# Design review: an antibody Fv against a mycobacterial DUF4262 protein

Target, a DUF4262 domain-containing protein from Mycobacteriaceae: MCSDYYDLLQGKIRKAGWTVQYVESDRPPYAYTIGLHDWDVPELLITGVSRQRGLRLLDAVARKLVSGEVLTPGQQVSLPDGPLVEVVEVGHPDVHMGWAVAFGGPDIEALQLVWADGRGRWPWSAQFVDGRATQPVLGCRTLGASWP

Starting Fv: VH: EVQLQESGPSLVKPSQTLSLTCSVTGDSVDNFLWSWIRKFPGNKLEYMGYIFVRGPIVYHPSLKSRISITRDTSKNQYYLQLNSVTTEDTATYYCASDDGAVWGAGTTVTVSS VL: DIVLTQSPATLSVTPGDSVSLSCRASQSVRNQLHWYQQKSHESPRLLIKYASTLMSGIPSRFSGSGSGTDFTLSINSVETEDFGMYFCQQDYRHRLTFGGGTKLEIK

Predicted starting complex, target first:
Amino acid sequence: MCSDYYDLLQGKIRKAGWTVQYVESDRPPYAYTIGLHDWDVPELLITGVSRQRGLRLLDAVARKLVSGEVLTPGQQVSLPDGPLVEVVEVGHPDVHMGWAVAFGGPDIEALQLVWADGRGRWPWSAQFVDGRATQPVLGCRTLGASWP
Amino acid sequence: EVQLQESGPSLVKPSQTLSLTCSVTGDSVDNFLWSWIRKFPGNKLEYMGYIFVRGPIVYHPSLKSRISITRDTSKNQYYLQLNSVTTEDTATYYCASDDGAVWGAGTTVTVSS
Amino acid sequence: DIVLTQSPATLSVTPGDSVSLSCRASQSVRNQLHWYQQKSHESPRLLIKYASTLMSGIPSRFSGSGSGTDFTLSINSVETEDFGMYFCQQDYRHRLTFGGGTKLEIK
Repeated sequence: MCSDYYDLLQGKIRKAGWTVQYVESDRPPYAYTIGLHDWDVPELLITGVSRQRGLRLLDAVARKLVSGEVLTPGQQVSLPDGPLVEVVEVGHPDVHMGWAVAFGGPDIEALQLVWADGRGRWPWSAQFVDGRATQPVLGCRTLGASWP
Repeated sequence: EVQLQESGPSLVKPSQTLSLTCSVTGDSVDNFLWSWIRKFPGNKLEYMGYIFVRGPIVYHPSLKSRISITRDTSKNQYYLQLNSVTTEDTATYYCASDDGAVWGAGTTVTVSS
Repeated sequence: DIVLTQSPATLSVTPGDSVSLSCRASQSVRNQLHWYQQKSHESPRLLIKYASTLMSGIPSRFSGSGSGTDFTLSINSVETEDFGMYFCQQDYRHRLTFGGGTKLEIK
């Protein structure tokens, strides 16, 4: 771990309550939260979005969680001024969310916000050939789950 | 340079609401974690609560039912309200910034009939 | 709540002495332990953040050490302006608490 960047992130978390790490690569970029664990809520992740959209959507959902709302895998939610989202548990936070694990430990809970596009298509929809390449899904869907 | 100034009454009657203002100069109220802290007679310090840059607020559990912290970006101010005060709320009240370790001078509030 | 226990409650010393002040947390706070000084008629001043990081403008005779539950503030060669109250404070998981304080006084 680079100690200077750790200190930068620690300062951001202390000031803001949490921060967002954006990851650029040759793959579709993604973003994830760092510090939501301290509020006893899951960390959040979103793939296939720009920096600005990722920050906005993650922050909006993070605020809901910190205020007491609960999201569970398989749940679908409609975000104000945003897409329809299905919640997927992230299978390997230690692989994808290194800084969130650095601050929250190896056992953090993490949820991916998988969004439907403007035509209502999901990455796993049969009619969306490049869906998973455009928006990688980093966990297994909770199919057929019904929560109270 | 960031500066903080508390203002409000020095005397409040039991059962009333204590209202204090922290005026911030030298930076925006939106850029820092801001807190209210009080010092009791006997030199005990207590964080009353604080508001994060992103907006969440954390209150001391013993105060949660009667405390409110808010901010007003247009006036660059923080506010504290403490409802239903008793003589045990007599203390020196400080506003403070965590990022610059900057504190106001404090204002002493006495709760008495 | 995480309880911070400071010891001793009072420490009487002569200028030039070197001293150590203890702060013990009831559960681990990792490195999220900070030290404040408060002199008579003044507001508290942050000396050390994150157990060992000296704040800008604080004399190098101050240092901090420890992690987890046991923390120490050290003053090498106490000067007359150092007398006053010292508080530890933790903010682990946004649950801020102060210790009861140690009074550093002239012998």

The site was mostly helical. It included a basic pair, R14 and K15, a hydrophobic patch formed by W18, W39 and V66, and the acidic residues D38, D40 and D59. Binder residues are marked HC (heavy chain) or LC (light chain) and numbered sequentially along each chain; unmarked residues belong to the target. All structures and outcomes were computed, so each verdict reflects a prediction rather than an experiment.

## The heavy-chain loops and the basic pair

Trial 1 combined HC R54Y and HC D99Y. HC R54, in CDR-H2, had formed a salt bridge with D59, lain against A16 and W18, and hydrogen-bonded to R63 and the W18 backbone. HC D99, in CDR-H3, had only grazed K15. The pair was expected to hurt, and the starting design remained the current lead. HC Y54 kept just the bond from its backbone to R63, while HC Y99 found no stable partner. Losing the arginine's contacts was a plausible cause, though the trial did not separate the changes.

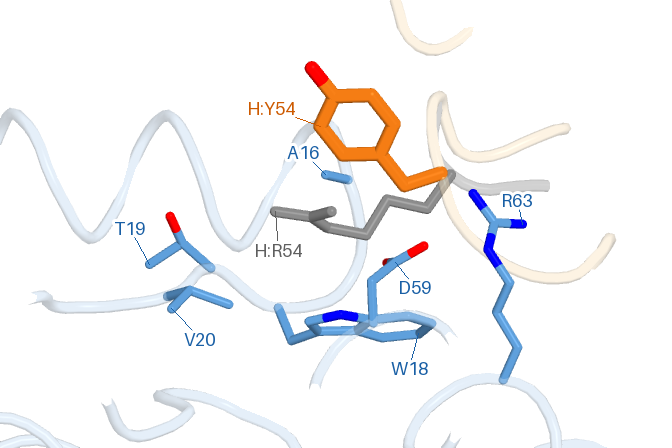
HC R54Y near A16, W18, D59 and R63, with the old side chain gray, the new one orange and target residues blue. Here and below, any dashes link polar atoms that lie close in one sampled model; the discussion ignores those that don't recur across predictions.

Trial 2 introduced HC L33E in CDR-H1 and LC Q89E in CDR-L3. The leucine had rested against K15, and the glutamine had scarcely reached R14. Together the changes were expected to help, and both entered the current lead. HC E33 still lay against K15, while R14 gained salt bridges to LC E89 and HC D99 and a hydrogen bond from its backbone to HC Y50. Two contacts elsewhere were lost. Extra negative charge probably suited the basic pair, but neither glutamate could be credited alone.

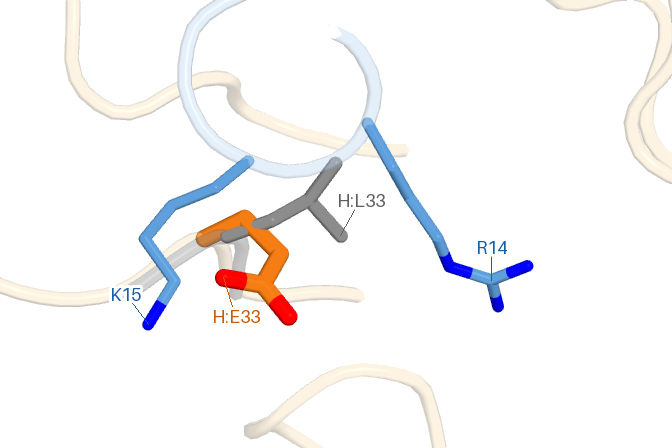
HC L33E beside R14 and K15.

Trial 3 made HC F32L and HC G100Y, at positions that had brushed K15 and R14 respectively. These were expected to make little difference and were not kept. Neither new side chain settled on the target. HC D99 switched its salt bridge to K15 and HC D98 took over at R14, suggesting that these neighboring acids could stand in for each other.

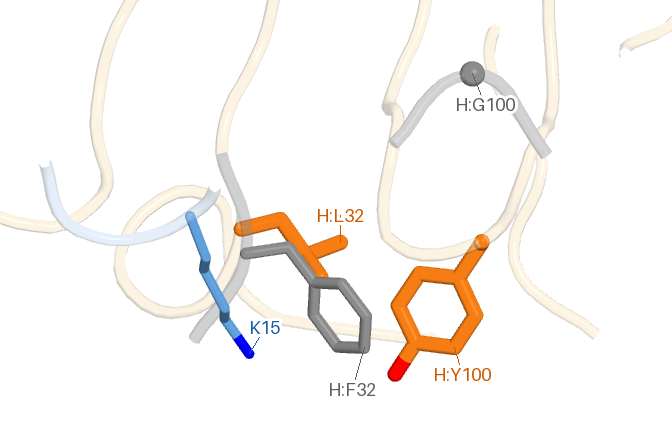
HC F32L and HC G100Y, shown with K15.

Trial 4 tried HC G100A alone, adding a methyl group where glycine had skirted R14. The predicted effect was neutral, so the glycine stayed. Alanine made no lasting contact, and the same exchange of salt bridges appeared. The position seemed peripheral with either a small or a large side chain.

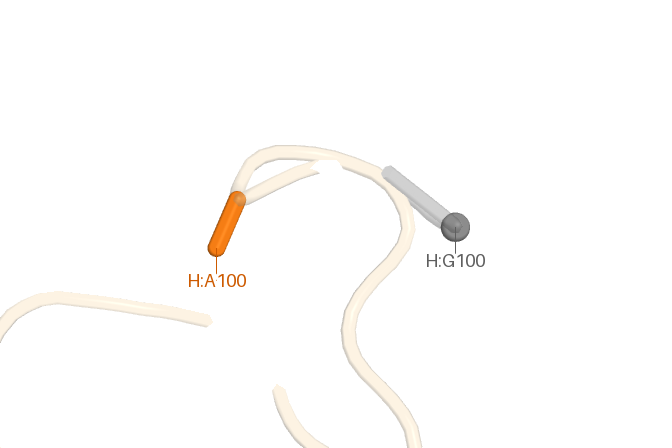
HC G100A, with the old binder laid onto the new pose and no target residue close enough to draw.

## CDR-H2 and the surface around W18

In trial 5, HC P56I replaced a proline that sat against W18, W39 and V66. This change was expected to help and was carried forward. Isoleucine touched the same three residues, and HC E33 gained a salt bridge to K15. The larger, branched side chain may have fitted the hydrophobic patch better, or removing proline may have let the loop adjust.

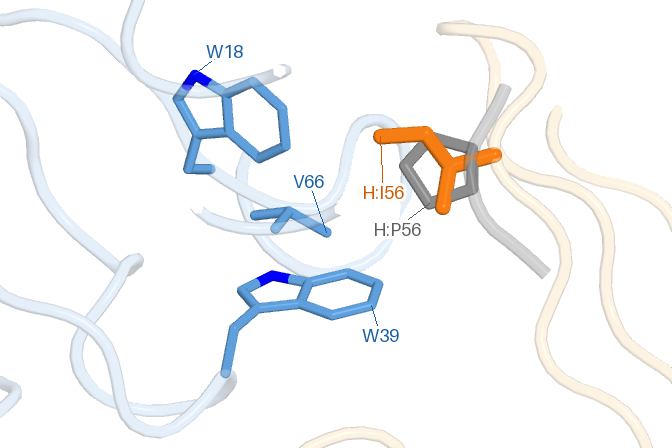
HC P56I against W18, W39 and V66.

Trial 6 tested HC R54N. In the current lead, the arginine paired with D59, bonded to the A16 and W18 backbones, and contacted R63 despite their like charges. Asparagine was expected to hurt and was set aside. It retained contacts with A16 and R63 but lost W18 and D59, and the HC E33 salt bridge also disappeared. A short, neutral side chain apparently could not replace arginine's reach and charge.

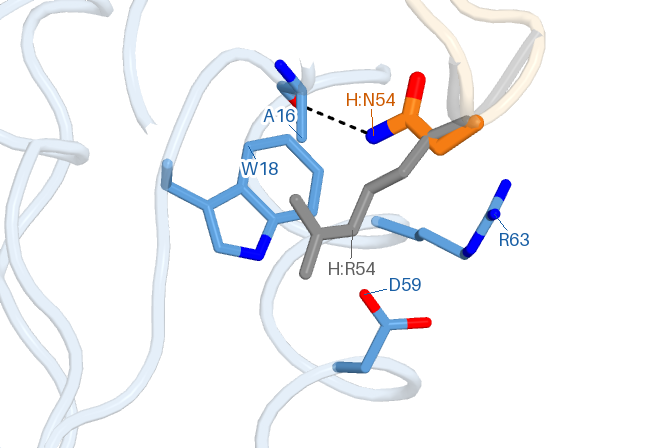
HC R54N among A16, W18, D59 and R63.

Trial 7 paired HC F52N with HC V53T. The phenylalanine had covered R14, A16, G17 and W39; the valine had touched K15 and shared a backbone hydrogen bond with it. The combination was expected neither to help nor to hurt, leaving the current lead in place. HC N52 bonded to the A16 backbone, and HC T53 added a bond to that of K15. These may have offset the reduced packing and the loss of other contacts at R14 and K15.

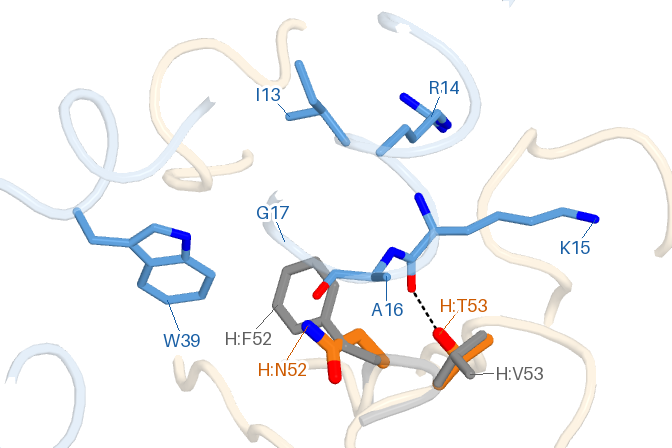
HC F52N and HC V53T near R14, K15, A16, G17 and W39.

## Around W39 and the light-chain contacts

Trial 8 combined HC F52I, at that same phenylalanine, with LC R93G in CDR-L3. The arginine had hydrogen-bonded to H37, leaned on D38 and formed a salt bridge with D40. The changes were expected to hurt badly and were dropped. The complex could not be modelled reliably, so there were no new contacts to explain the result.

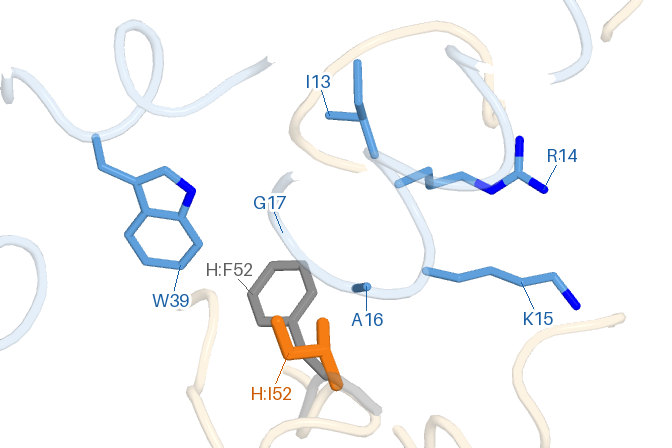
HC F52I, shown with R14, K15, A16, G17 and W39.

Trial 9 made HC V58E and LC Y50F, where valine had touched W39 and the CDR-L2 tyrosine had touched Q10. This pair was also expected to hurt greatly, and neither change was kept. No dependable binding arrangement emerged. Placing a charge against tryptophan may have been costly, but the missing tyrosine hydroxyl could also have mattered.

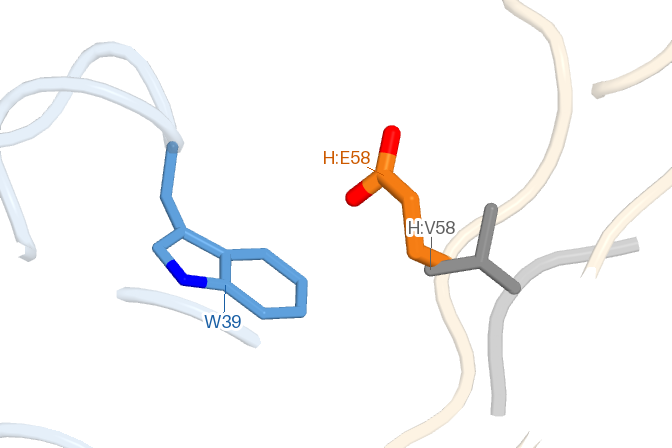
HC V58E, shown with W39.

In trial 10, LC D91V removed an aspartate that formed a salt bridge with R14. No appreciable effect was expected, and the current lead stood. Valine still touched R14, but that bridge vanished, along with the HC E33 bridge and light-chain hydrogen bonds to Q10 and R14. The contacts did not readily explain this tolerance, although R14 still had HC D99 as an acidic partner.

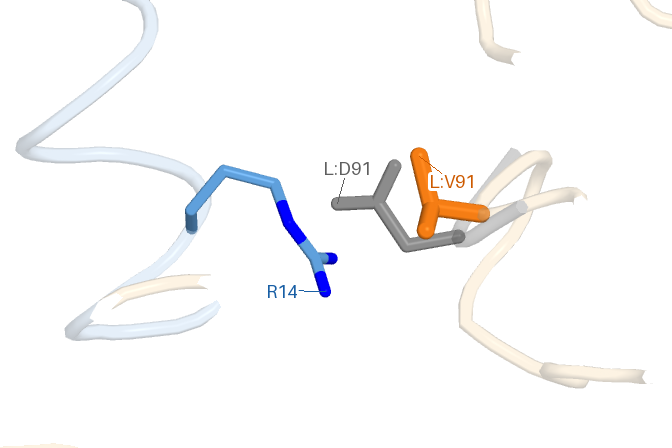
LC D91V beside R14.

Trial 11 took LC R93G by itself, removing the side chain that engaged H37, D38 and D40. It was expected to hurt, so arginine was retained. Glycine made only glancing contact with D38, and the lost polar bonds probably explained the cost. The setback was smaller than in trial 8, implying that HC F52I had added to the damage there.

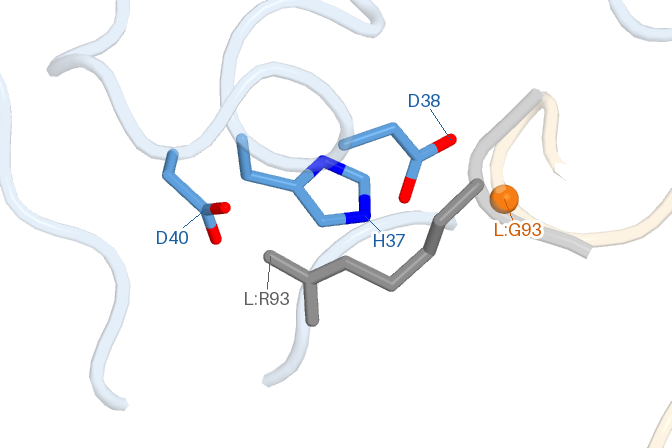
LC R93G near H37, D38 and D40.

## The charged contacts at K15, D40 and D59

Trial 12 joined HC E33I to LC R93K, replacing the salt-bridge partners of K15 and D40. The two were expected to hurt severely and were discarded. Isoleucine touched K15 without pairing with its charge. Lysine preserved the D38 contact and D40 bridge but lost H37, and two hydrogen bonds to R14 also went. Either change, or both, could have been responsible.

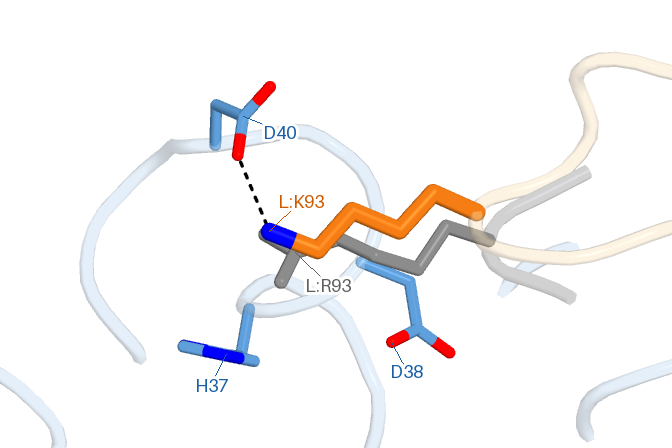
LC R93K near H37, D38 and D40.

Trial 13 applied HC R54Y alone, at the arginine linking A16, W18, D59 and R63. Tyrosine was expected to hurt by a wide margin and was not adopted. It lay against A16 and R63, but gave up the D59 bridge and the bonds to the A16 and W18 backbones. As with asparagine, relieving the like-charge contact with R63 seemed a poor trade for that network.

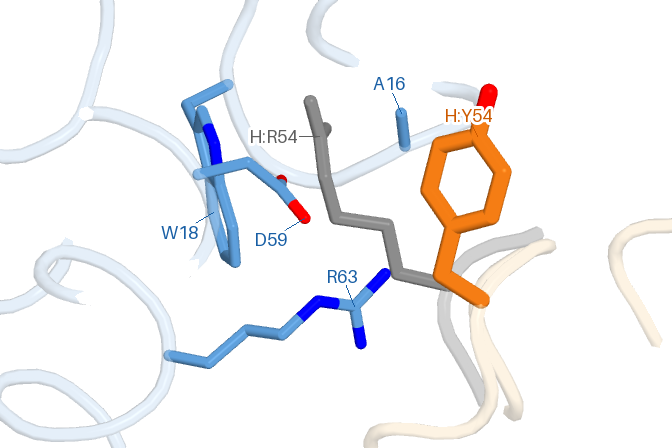
HC R54Y among A16, W18, D59 and R63.

Trial 14 introduced HC E33W and LC R30I. The glutamate had paired with K15, and the CDR-L1 arginine had bonded to the F103 backbone. Expected to hurt substantially, these changes were left out. The binder shifted: tryptophan only skimmed R14 and K15, isoleucine held no steady contact, and HC V53 lost K15, although LC Y50 gained R14. The bulky ring may have displaced the heavy-chain loops, but its effect was not isolated.

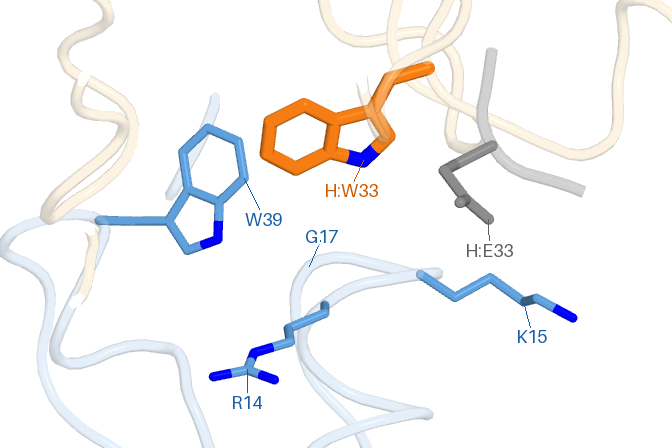
HC E33W, shown with R14, K15, G17 and W39.

## The interface as a whole

The best design came from trial 5 and carried HC L33E, HC P56I and LC Q89E. Together these were expected to help greatly relative to the start, and the interface was modelled with confidence.

Final Fv: VH: EVQLQESGPSLVKPSQTLSLTCSVTGDSVDNFEWSWIRKFPGNKLEYMGYIFVRGIIVYHPSLKSRISITRDTSKNQYYLQLNSVTTEDTATYYCASDDGAVWGAGTTVTVSS VL: DIVLTQSPATLSVTPGDSVSLSCRASQSVRNQLHWYQQKSHESPRLLIKYASTLMSGIPSRFSGSGSGTDFTLSINSVETEDFGMYFCEQDYRHRLTFGGGTKLEIK

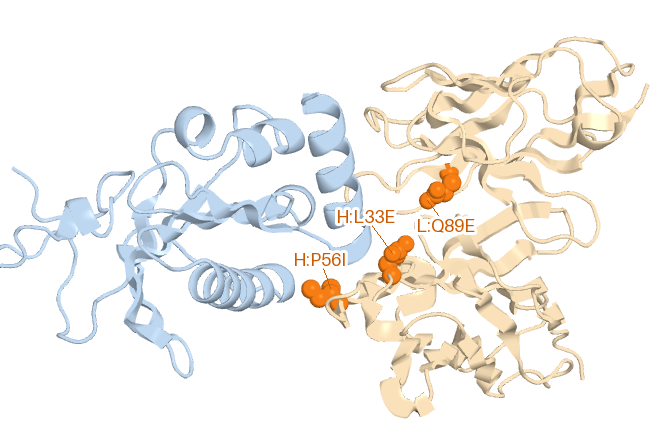
The final complex, with the target pale blue, the binder pale orange and side chains that differ from the start as orange spheres.

The predictions favored acidic residues around R14 and K15, notably glutamates at HC 33 and LC 89 taken together, and isoleucine over proline at HC 56 against W18, W39 and V66. They also favored arginine at HC 54, to reach D59 and the target backbone, and at LC 93, to engage both H37 and D40. HC 32, HC 100 and LC 91 tolerated the changes tried, as did HC 52 and HC 53 when both became small hydrogen-bonding residues.

The clearest things to avoid were tyrosine or asparagine at HC 54 and glycine at LC 93. On the weaker evidence of paired changes, the predictions also disfavored hydrophobic replacements for HC E33, isoleucine at HC 52 and an acid at HC 58 beside W39.